# DUF1934 domain-containing protein: questions about a binder's interface

Target sequence: MTKDVMIRIKGLQYAEGQEADTTDLMLPGQYFERDGLNFVKYDEIMEEDGEKIRNLLKFNDRQFTVIRRGSMESTMTFEKGKKHRSLYRTPFGNLEIGTFATRLLILKSDEKIRIEADYDLELNGSHAAENRIAITIQSVKKA
Starting binder design: PSVEEVYRLGEIAPPIPYKDPMIFRALVSYLRQQYEKFKKESDNEEEIEEFKEVVEYAERLYREMERRRRR

Computed backbone of the complex, before any changes:
Amino acid sequence: MTKDVMIRIKGLQYAEGQEADTTDLMLPGQYFERDGLNFVKYDEIMEEDGEKIRNLLKFNDRQFTVIRRGSMESTMTFEKGKKHRSLYRTPFGNLEIGTFATRLLILKSDEKIRIEADYDLELNGSHAAENRIAITIQSVKKA
Amino acid sequence: PSVEEVYRLGEIAPPIPYKDPMIFRALVSYLRQQYEKFKKESDNEEEIEEFKEVVEYAERLYREMERRRRR
């Protein structure tokens, strides 16, 4: 894997009472390894106010964590067959966000990493959405 | 807890991920589910209407968020 990478993120969400929602993003980022773990960092720029959300992906062959910092701060961990929870405060009350991954695939080659996850999203213990996410991390070769 | 208590405690809490469109979309679905349960279990029409207004506000905010994020 090169240090400079291109990242493609595809998402699909089903939530009751709403049409299926899709996401398709392509962003530059950086890959590095540390202490036997894989890391990918990339920035998102919010269109409305130009605020930057810094993303750090941390993973091995069994666990995938998304760490977001900036105007939006969260940590979401995906591990097949395990529920992970975080507690947040909102103007709508306290919000416990739970994720339960039913499928997690992490494939790494010399130039490409593929991460796929199917997970249930729970809010305050109640099912709220079903998600599928696919991330491709591609080495950037210099001409 | 009251709306005022939520805002007061929110001054101390870390930033909230509900501004993430994926999370916020799920929050709207959750609020609709909670509203339907509350409507069935309560006989207080004023409280039912107040809850409905919260749901409608969240729905409008989500639609506005989606228009601004159009790709």

Every structure and every binding outcome described here is computed, not measured in a laboratory.

## Helix 2 and the tail of helix 3

What happens when S29→K + Q34→L on helix 2 are combined with R70→Q on helix 3? The trio is predicted to bind more weakly than the starting design, which stays the best design so far. In that design, S29's side chain hydrogen-bonds to the backbone of the target's E16, while Q34 and R70 only graze S126 and E47. The model finds no dependable placement for the variant, so its new contacts can't be read. Lysine's greater bulk at 29 may be part of the trouble.

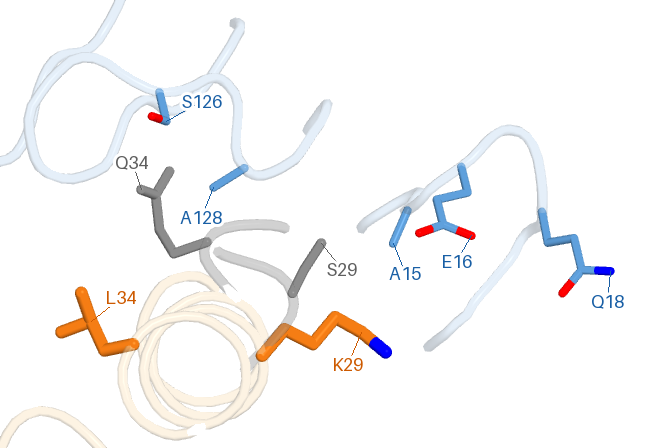
The binder's S29→K and Q34→L, old side chains gray and new ones orange, with target residues including E16, Q18 and S126 in blue. In every panel, a dashed line is a polar contact in that particular model; only those that persist from model to model count as bonds in the text.

Can the binder take E5→D + R25→K + A26→E + R68→T? It is predicted to bind more weakly, and the best design so far is unchanged. On helix 2, R25 bonds through its side chain to Q13 and to the backbone of Q13 and E19, and its own backbone bonds to Q18. On helix 3, R68 forms a salt bridge with the target's E48. The variant's pose is too uncertain to show what replaces these. One plausible cost is R68→T, since threonine has no charge to offer E48.

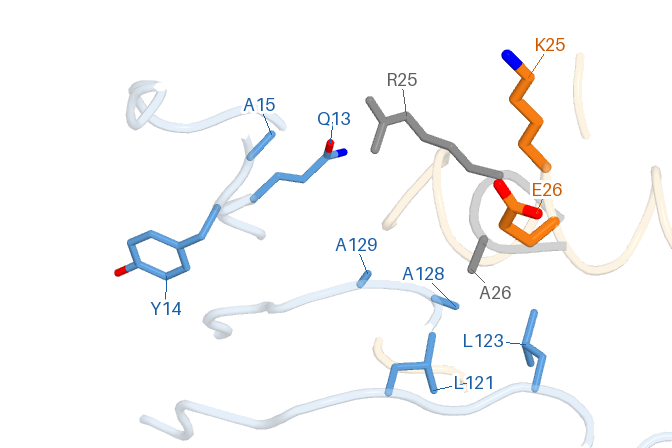
R25→K and A26→E on the binder, near the target's Q13, L121, L123 and A128.

## Helix 1 facing helix 2

What do Y7→L + K19→I on helix 1 do alongside Y30→V + R32→Q on helix 2? Together they are predicted to bind more weakly, so the best design so far stands. Y30 is the busiest of the four, packing on the target's L123, N124 and S126 and hydrogen-bonding to N124. K19 lightly touches M72, R32 skims E16, G17 and Q18, and Y7 has no steady contact. No reliable pose emerges for the variant. Losing R32's positive charge near acidic E16 may contribute, but four substitutions arrived at once.

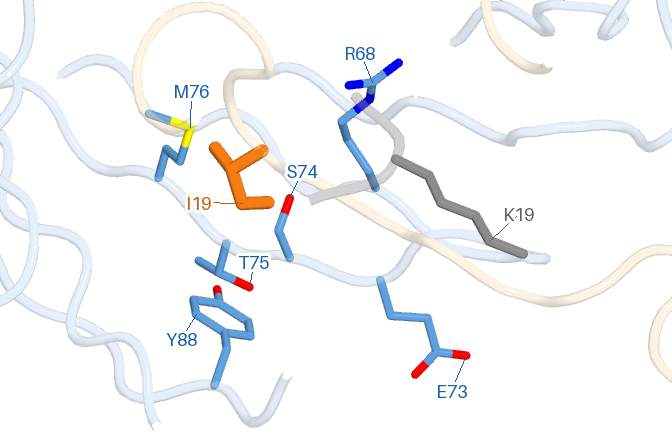
K19→I laid onto the earlier design's pose, near the target's R68, M76 and Y88.

How does the interface respond to larger aromatic side chains, with P15→Y + I23→W + R25→Y + S29→Y? This step, too, is predicted to bind more weakly and isn't carried forward. I23 packs on the target's I97 and L121, R25 holds its hydrogen bonds around Q13, and S29 bonds to E16's backbone; P15 makes only light contact. None of the replacements can be placed with confidence. Tyrosine at 25 can't supply arginine's positive charge near D21, which may be one factor.

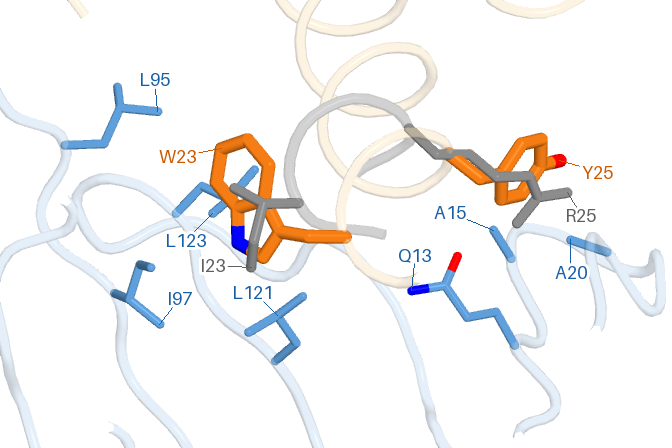
R25→Y and I23→W on the binder, beside the target's Q13, I97, L121 and L123.

Are gentler swaps between nonpolar residues tolerated, as in L9→I + I23→V + L27→F? The set is predicted to bind more weakly, leaving the best design so far in place. I23 sits against I97 and L121, L27 against F92 and L123, and L9 barely meets R89. All three positions stay nonpolar, so size and shape are the likelier issue. Without a trustworthy pose, the contacts don't say which swap matters.

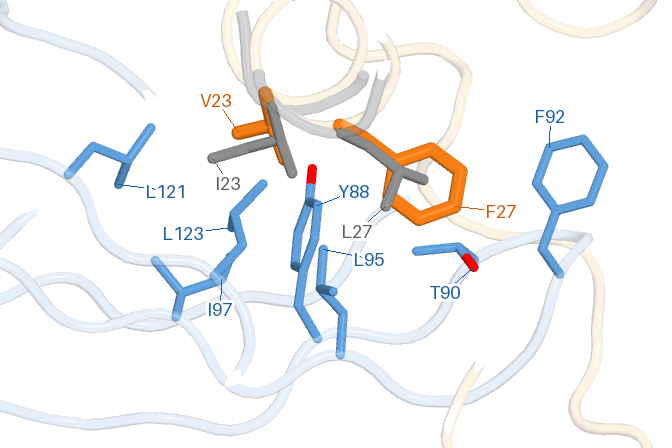
L27→F and I23→V on the binder, near the target's Y88, F92, L121 and L123.

## From Q13 to D21

What if M22→N on helix 2 is paired with R69→H on helix 3? The pair is predicted to bind about as tightly as before, and the best design so far is kept. The backbone of residue 22 still bonds to the target's Q13, and asparagine's side chain adds hydrogen bonds to Q13 and N131. H69 packs on M46, where R69 only brushed E47. Asparagine's polarity suits those polar neighbors, yet the contacts don't explain why nothing is gained overall.

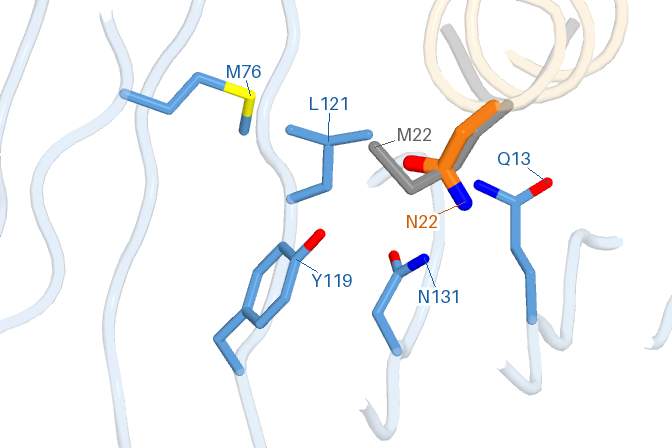
M22→N on the binder, with the target's Q13, M76 and N131 nearby.

Does the binder accept smaller or less charged residues at V6→T + Y18→T + Q34→N + R68→H? It is predicted to bind more weakly, so nothing carries forward. On helix 1, V6 packs on the target's P91 and Y18 on T90 and P91; on helix 3, R68 pairs with E48. The variant has no settled pose. Threonine offers far less surface than tyrosine, which may weaken the hold on P91, though the four effects can't be separated.

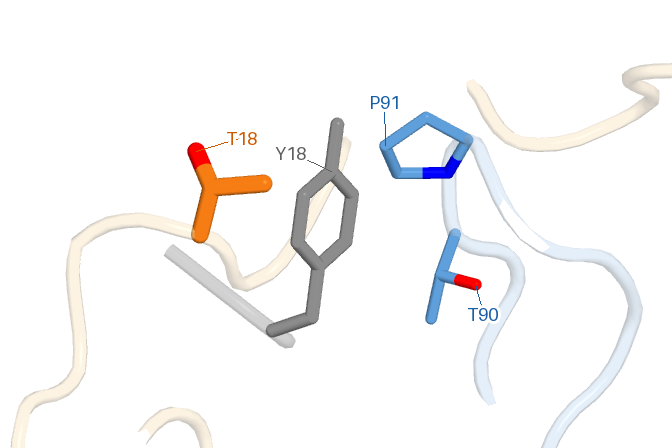
Y18→T on the binder, close to the target's T90 and P91.

What follows from recharging the binder with E11→K + E36→R + R69→K, plus M65→Y? This step is predicted to bind far more tightly, and it becomes the best design so far. R36 on helix 2 gains a salt bridge with the target's E16. K69 on helix 3 forms one with D21 and hydrogen-bonds to the backbone of T22. K11 lightly touches F92, and Y65 touches D21. The pose also shifts: I12 now packs on G93 and P15 on M72, while V6 loses P91. Positive charges meeting acidic residues probably help, but the shift blurs the credit.

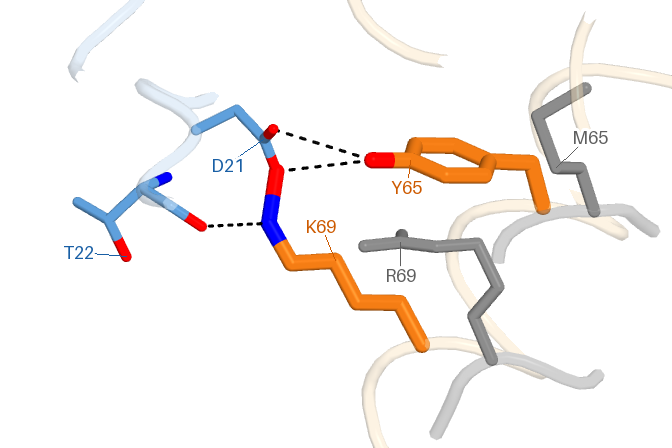
R69→K and M65→Y, with the old binder laid onto the new pose, near the target's D21 and T22.

## The K19 and Y88 neighborhood

What becomes of K19→F + R25→N + S29→K in the shifted pose? The trio is predicted to bind far more weakly, and the best design so far remains. K19 now packs on the target's M46 and M72, forms salt bridges with D49 and E51, and uses its backbone to bond to R68. R25 has its network around Q13, Q18 and D21, and S29's side chain reaches the backbone of A128. No replacement can be placed reliably. Phenylalanine is uncharged, so it can't keep K19's salt bridges, a likely part of the loss.

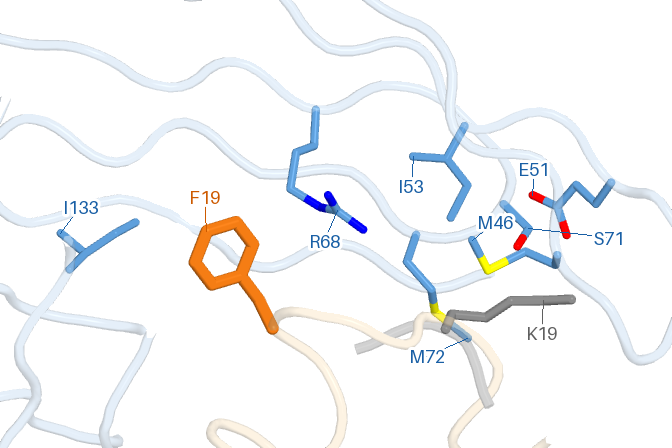
K19→F laid onto the earlier design's pose, near the target's M46, E51, R68 and M72.

How do I16→L on helix 1 and Y30→V on helix 2 fare as a pair? They are predicted to bind more tightly, and both carry forward in the new best design so far. L16 packs on the target's M72 as well as Y88. V30 keeps L123 and S126, leaves N124 and picks up A128. Elsewhere, I12 reaches L95, and D20 trades its salt bridge with R68 for a hydrogen bond to Y88. A small nonpolar valine plausibly suits L123 and A128, though the two substitutions weren't separated.

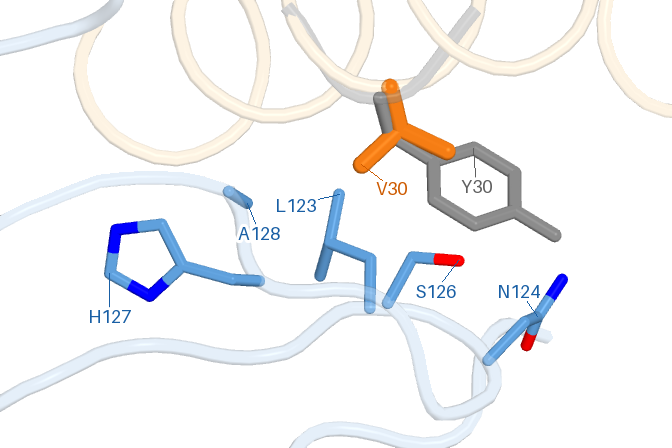
Y30→V on the binder, near the target's L123, N124, S126 and A128.

What is the effect of I12→L + K19→A on helix 1 with K69→L on helix 3? The variant is predicted to bind far more weakly and is set aside. L12 still packs on G93 and L95 and even adds F92. A19 keeps only M72, losing salt bridges with the target's E48, D49 and E51, and L69 loses its salt bridge with D21. Removing two positive charges from an acidic surface is the likeliest cause.

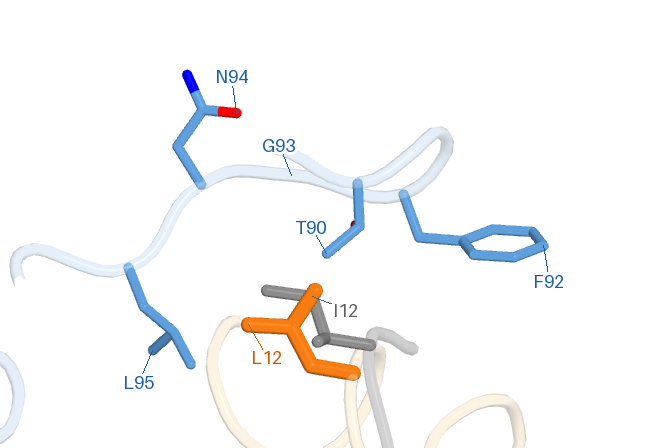
I12→L on the binder, near the target's F92, G93 and L95.

Can helix 1 carry I12→Y + Y18→K while helix 2 takes V28→E? This step is predicted to bind far more weakly, so the best design so far holds. I12 packs on the target's G93 and L95, Y18 on E48, and V28 barely meets Q18. Lysine might seem a natural partner for E48, but the model gives no dependable pose. Tyrosine may simply be too large at 12.

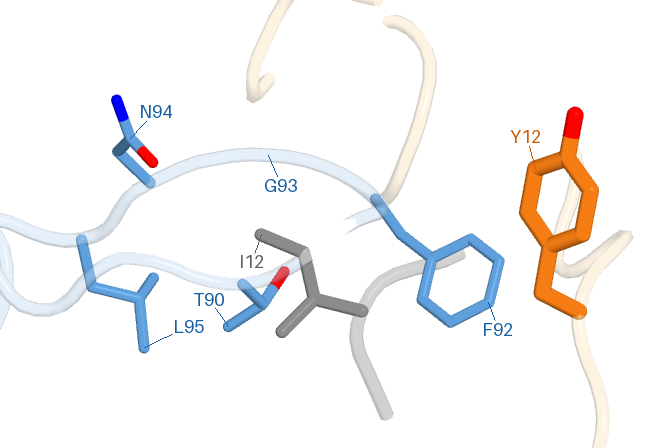
I12→Y laid onto the earlier design's pose, near the target's F92, G93 and L95.

What if D20→H in the loop joins I23→A + A26→L on helix 2 and Y65→L on helix 3? The result is predicted to bind far more weakly, and the best design so far is retained. D20 hydrogen-bonds to the target's Y88 and packs on it, I23 packs on Y88 too, and A26 rests on L123. The variant's own contacts are unresolved. Alanine's smaller side chain probably covers less of Y88 than isoleucine does, but it is only one of four changes.

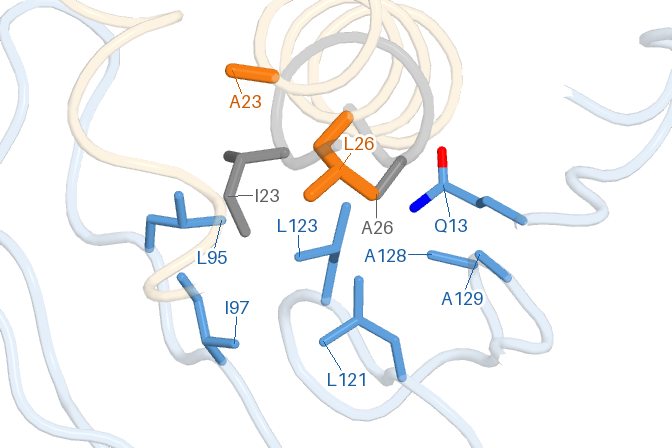
A26→L and I23→A on the binder, near the target's Q13, L121, L123 and A128.

## Around F92 and D21

How does the binder behave with P15→L + P17→Q on helix 1 and S29→A on helix 2? It is predicted to bind more tightly, and all three substitutions enter the best design so far. L15 keeps the target's M72 and F92 and adds P91. Q17, like P17, has no steady contact, and A29 gives up the hydrogen bond to A128's backbone. R8 now packs on F92 and bonds to its backbone, and K11 packs there too. Leucine's nonpolar bulk fits this patch, a plausible but unisolated reason.

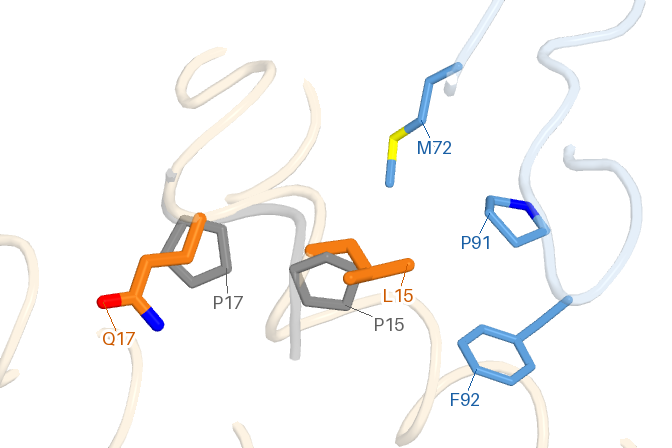
P15→L and P17→Q on the binder, near the target's M72, P91 and F92.

Could R25→P be offset by Y62→R on helix 3? The pair is predicted to bind far more weakly, so neither is kept. P25 merely grazes Q13 and T23, losing the hydrogen bonds to Q13, Q18 and E19 and the salt bridge with D21. R62 does form a salt bridge with D21, but the pose shifts and R8 and I12 lose F92. One restored charge apparently can't replace R25's whole network.

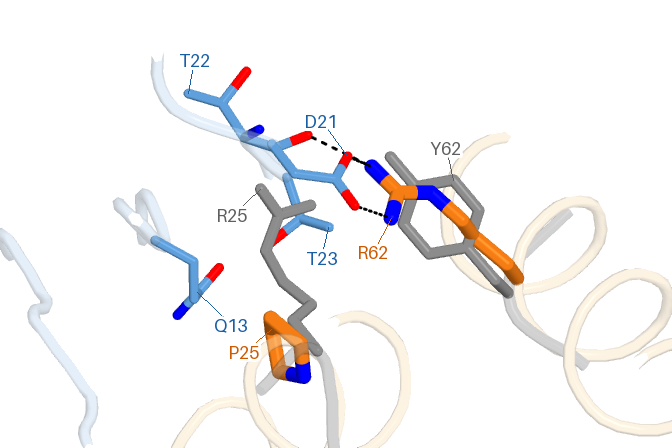
R25→P and Y62→R, with the old binder laid onto the new pose, near the target's Q13, D21 and T23.

What do L9→Y + R25→M + V30→E + E66→N do? They are predicted to bind far more weakly, in a different pose, and the best design so far stays. M25 still packs on the target's Q13 and D21 but has no hydrogen bonds or salt bridge to offer. E30 barely touches A128, where V30 packed on L123, S126 and A128. N66 removes a negative charge close to D21, without rescuing the design. A charged glutamate probably suits that nonpolar patch poorly.

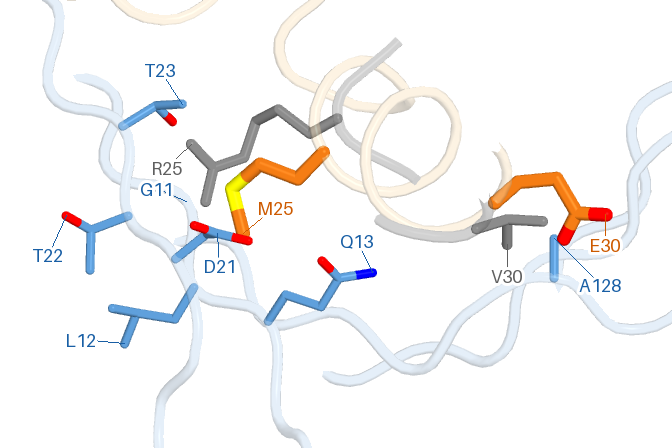
R25→M and V30→E, with the old binder laid onto the new pose, near the target's Q13, D21 and A128.

What happens with I12→R + L15→Y on helix 1, L27→F on helix 2 and K69→E on helix 3? The combination is predicted to bind far more weakly and isn't adopted. R12 gains a hydrogen bond to N94's backbone, and Y15 gains them to S71 and to M72's backbone. Yet F27 swaps L123 for L95, R8 loses F92, and E69 has no steady contact. Glutamate's negative charge would repel D21, a likely contributor.

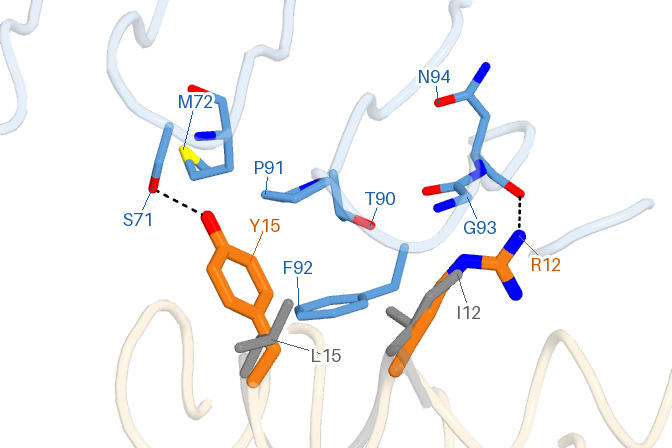
L15→Y and I12→R on the binder, near the target's S71, M72, F92 and N94.

Can I12→Q + K19→A on helix 1 work with A26→E on helix 2? The set is predicted to bind far more weakly, and the best design so far is unchanged. I12 packs on the target's T90, F92 and L95; K19 packs on M46, E48 and M72 and pairs with E48, D49 and E51; A26 lies lightly against L121 and L123. The variant has no clear pose. Alanine can't make K19's salt bridges, which probably hurts.

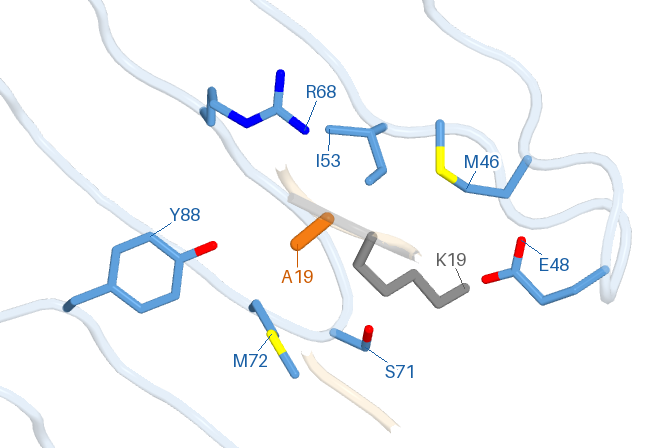
K19→A laid onto the earlier design's pose, near the target's M46, E48, R68 and M72.

## What this target wants from a binder

The overall best is the design that took P15→L + P17→Q + S29→A, predicted to bind far more tightly than the start.

Final sequence: PSVEEVYRLGKIAPLLQYKDPMIFRALVAVLRQQYRKFKKESDNEEEIEEFKEVVEYAERLYREYERRKRR

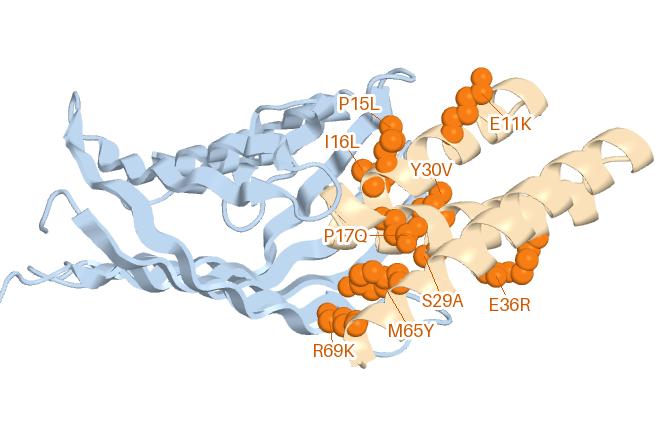
The whole final complex, target pale blue and binder pale orange, with side chains changed from the start as orange spheres.

The predictions favor positive charge facing the target's acidic residues: K19 toward E48, D49 and E51, R25 and K69 toward D21, and R36 toward E16. Every substitution tried at K19 or R25 came in a weaker-ranked set, even R25→K, which keeps the charge. At 69, lysine appears in the best design, while leucine and glutamate fell in much weaker sets.

They also favor nonpolar side chains of fitting size. I12 and L15 cover the surface around F92, L16 meets M72 and Y88, I23 meets Y88, and L27 and V30 meet L123. No replacement at I12, I23 or L27 came in an improved set. Position 29 seems to prefer something small: alanine arrived with a gain, lysine and tyrosine with losses.

What to avoid, on this evidence, is removing or reversing those positive charges, putting glutamate at 26 or 30, and counting on a few new hydrogen bonds to make up for lost contacts elsewhere. Since no substitution was tested alone, these remain tendencies, not proven rules for single residues.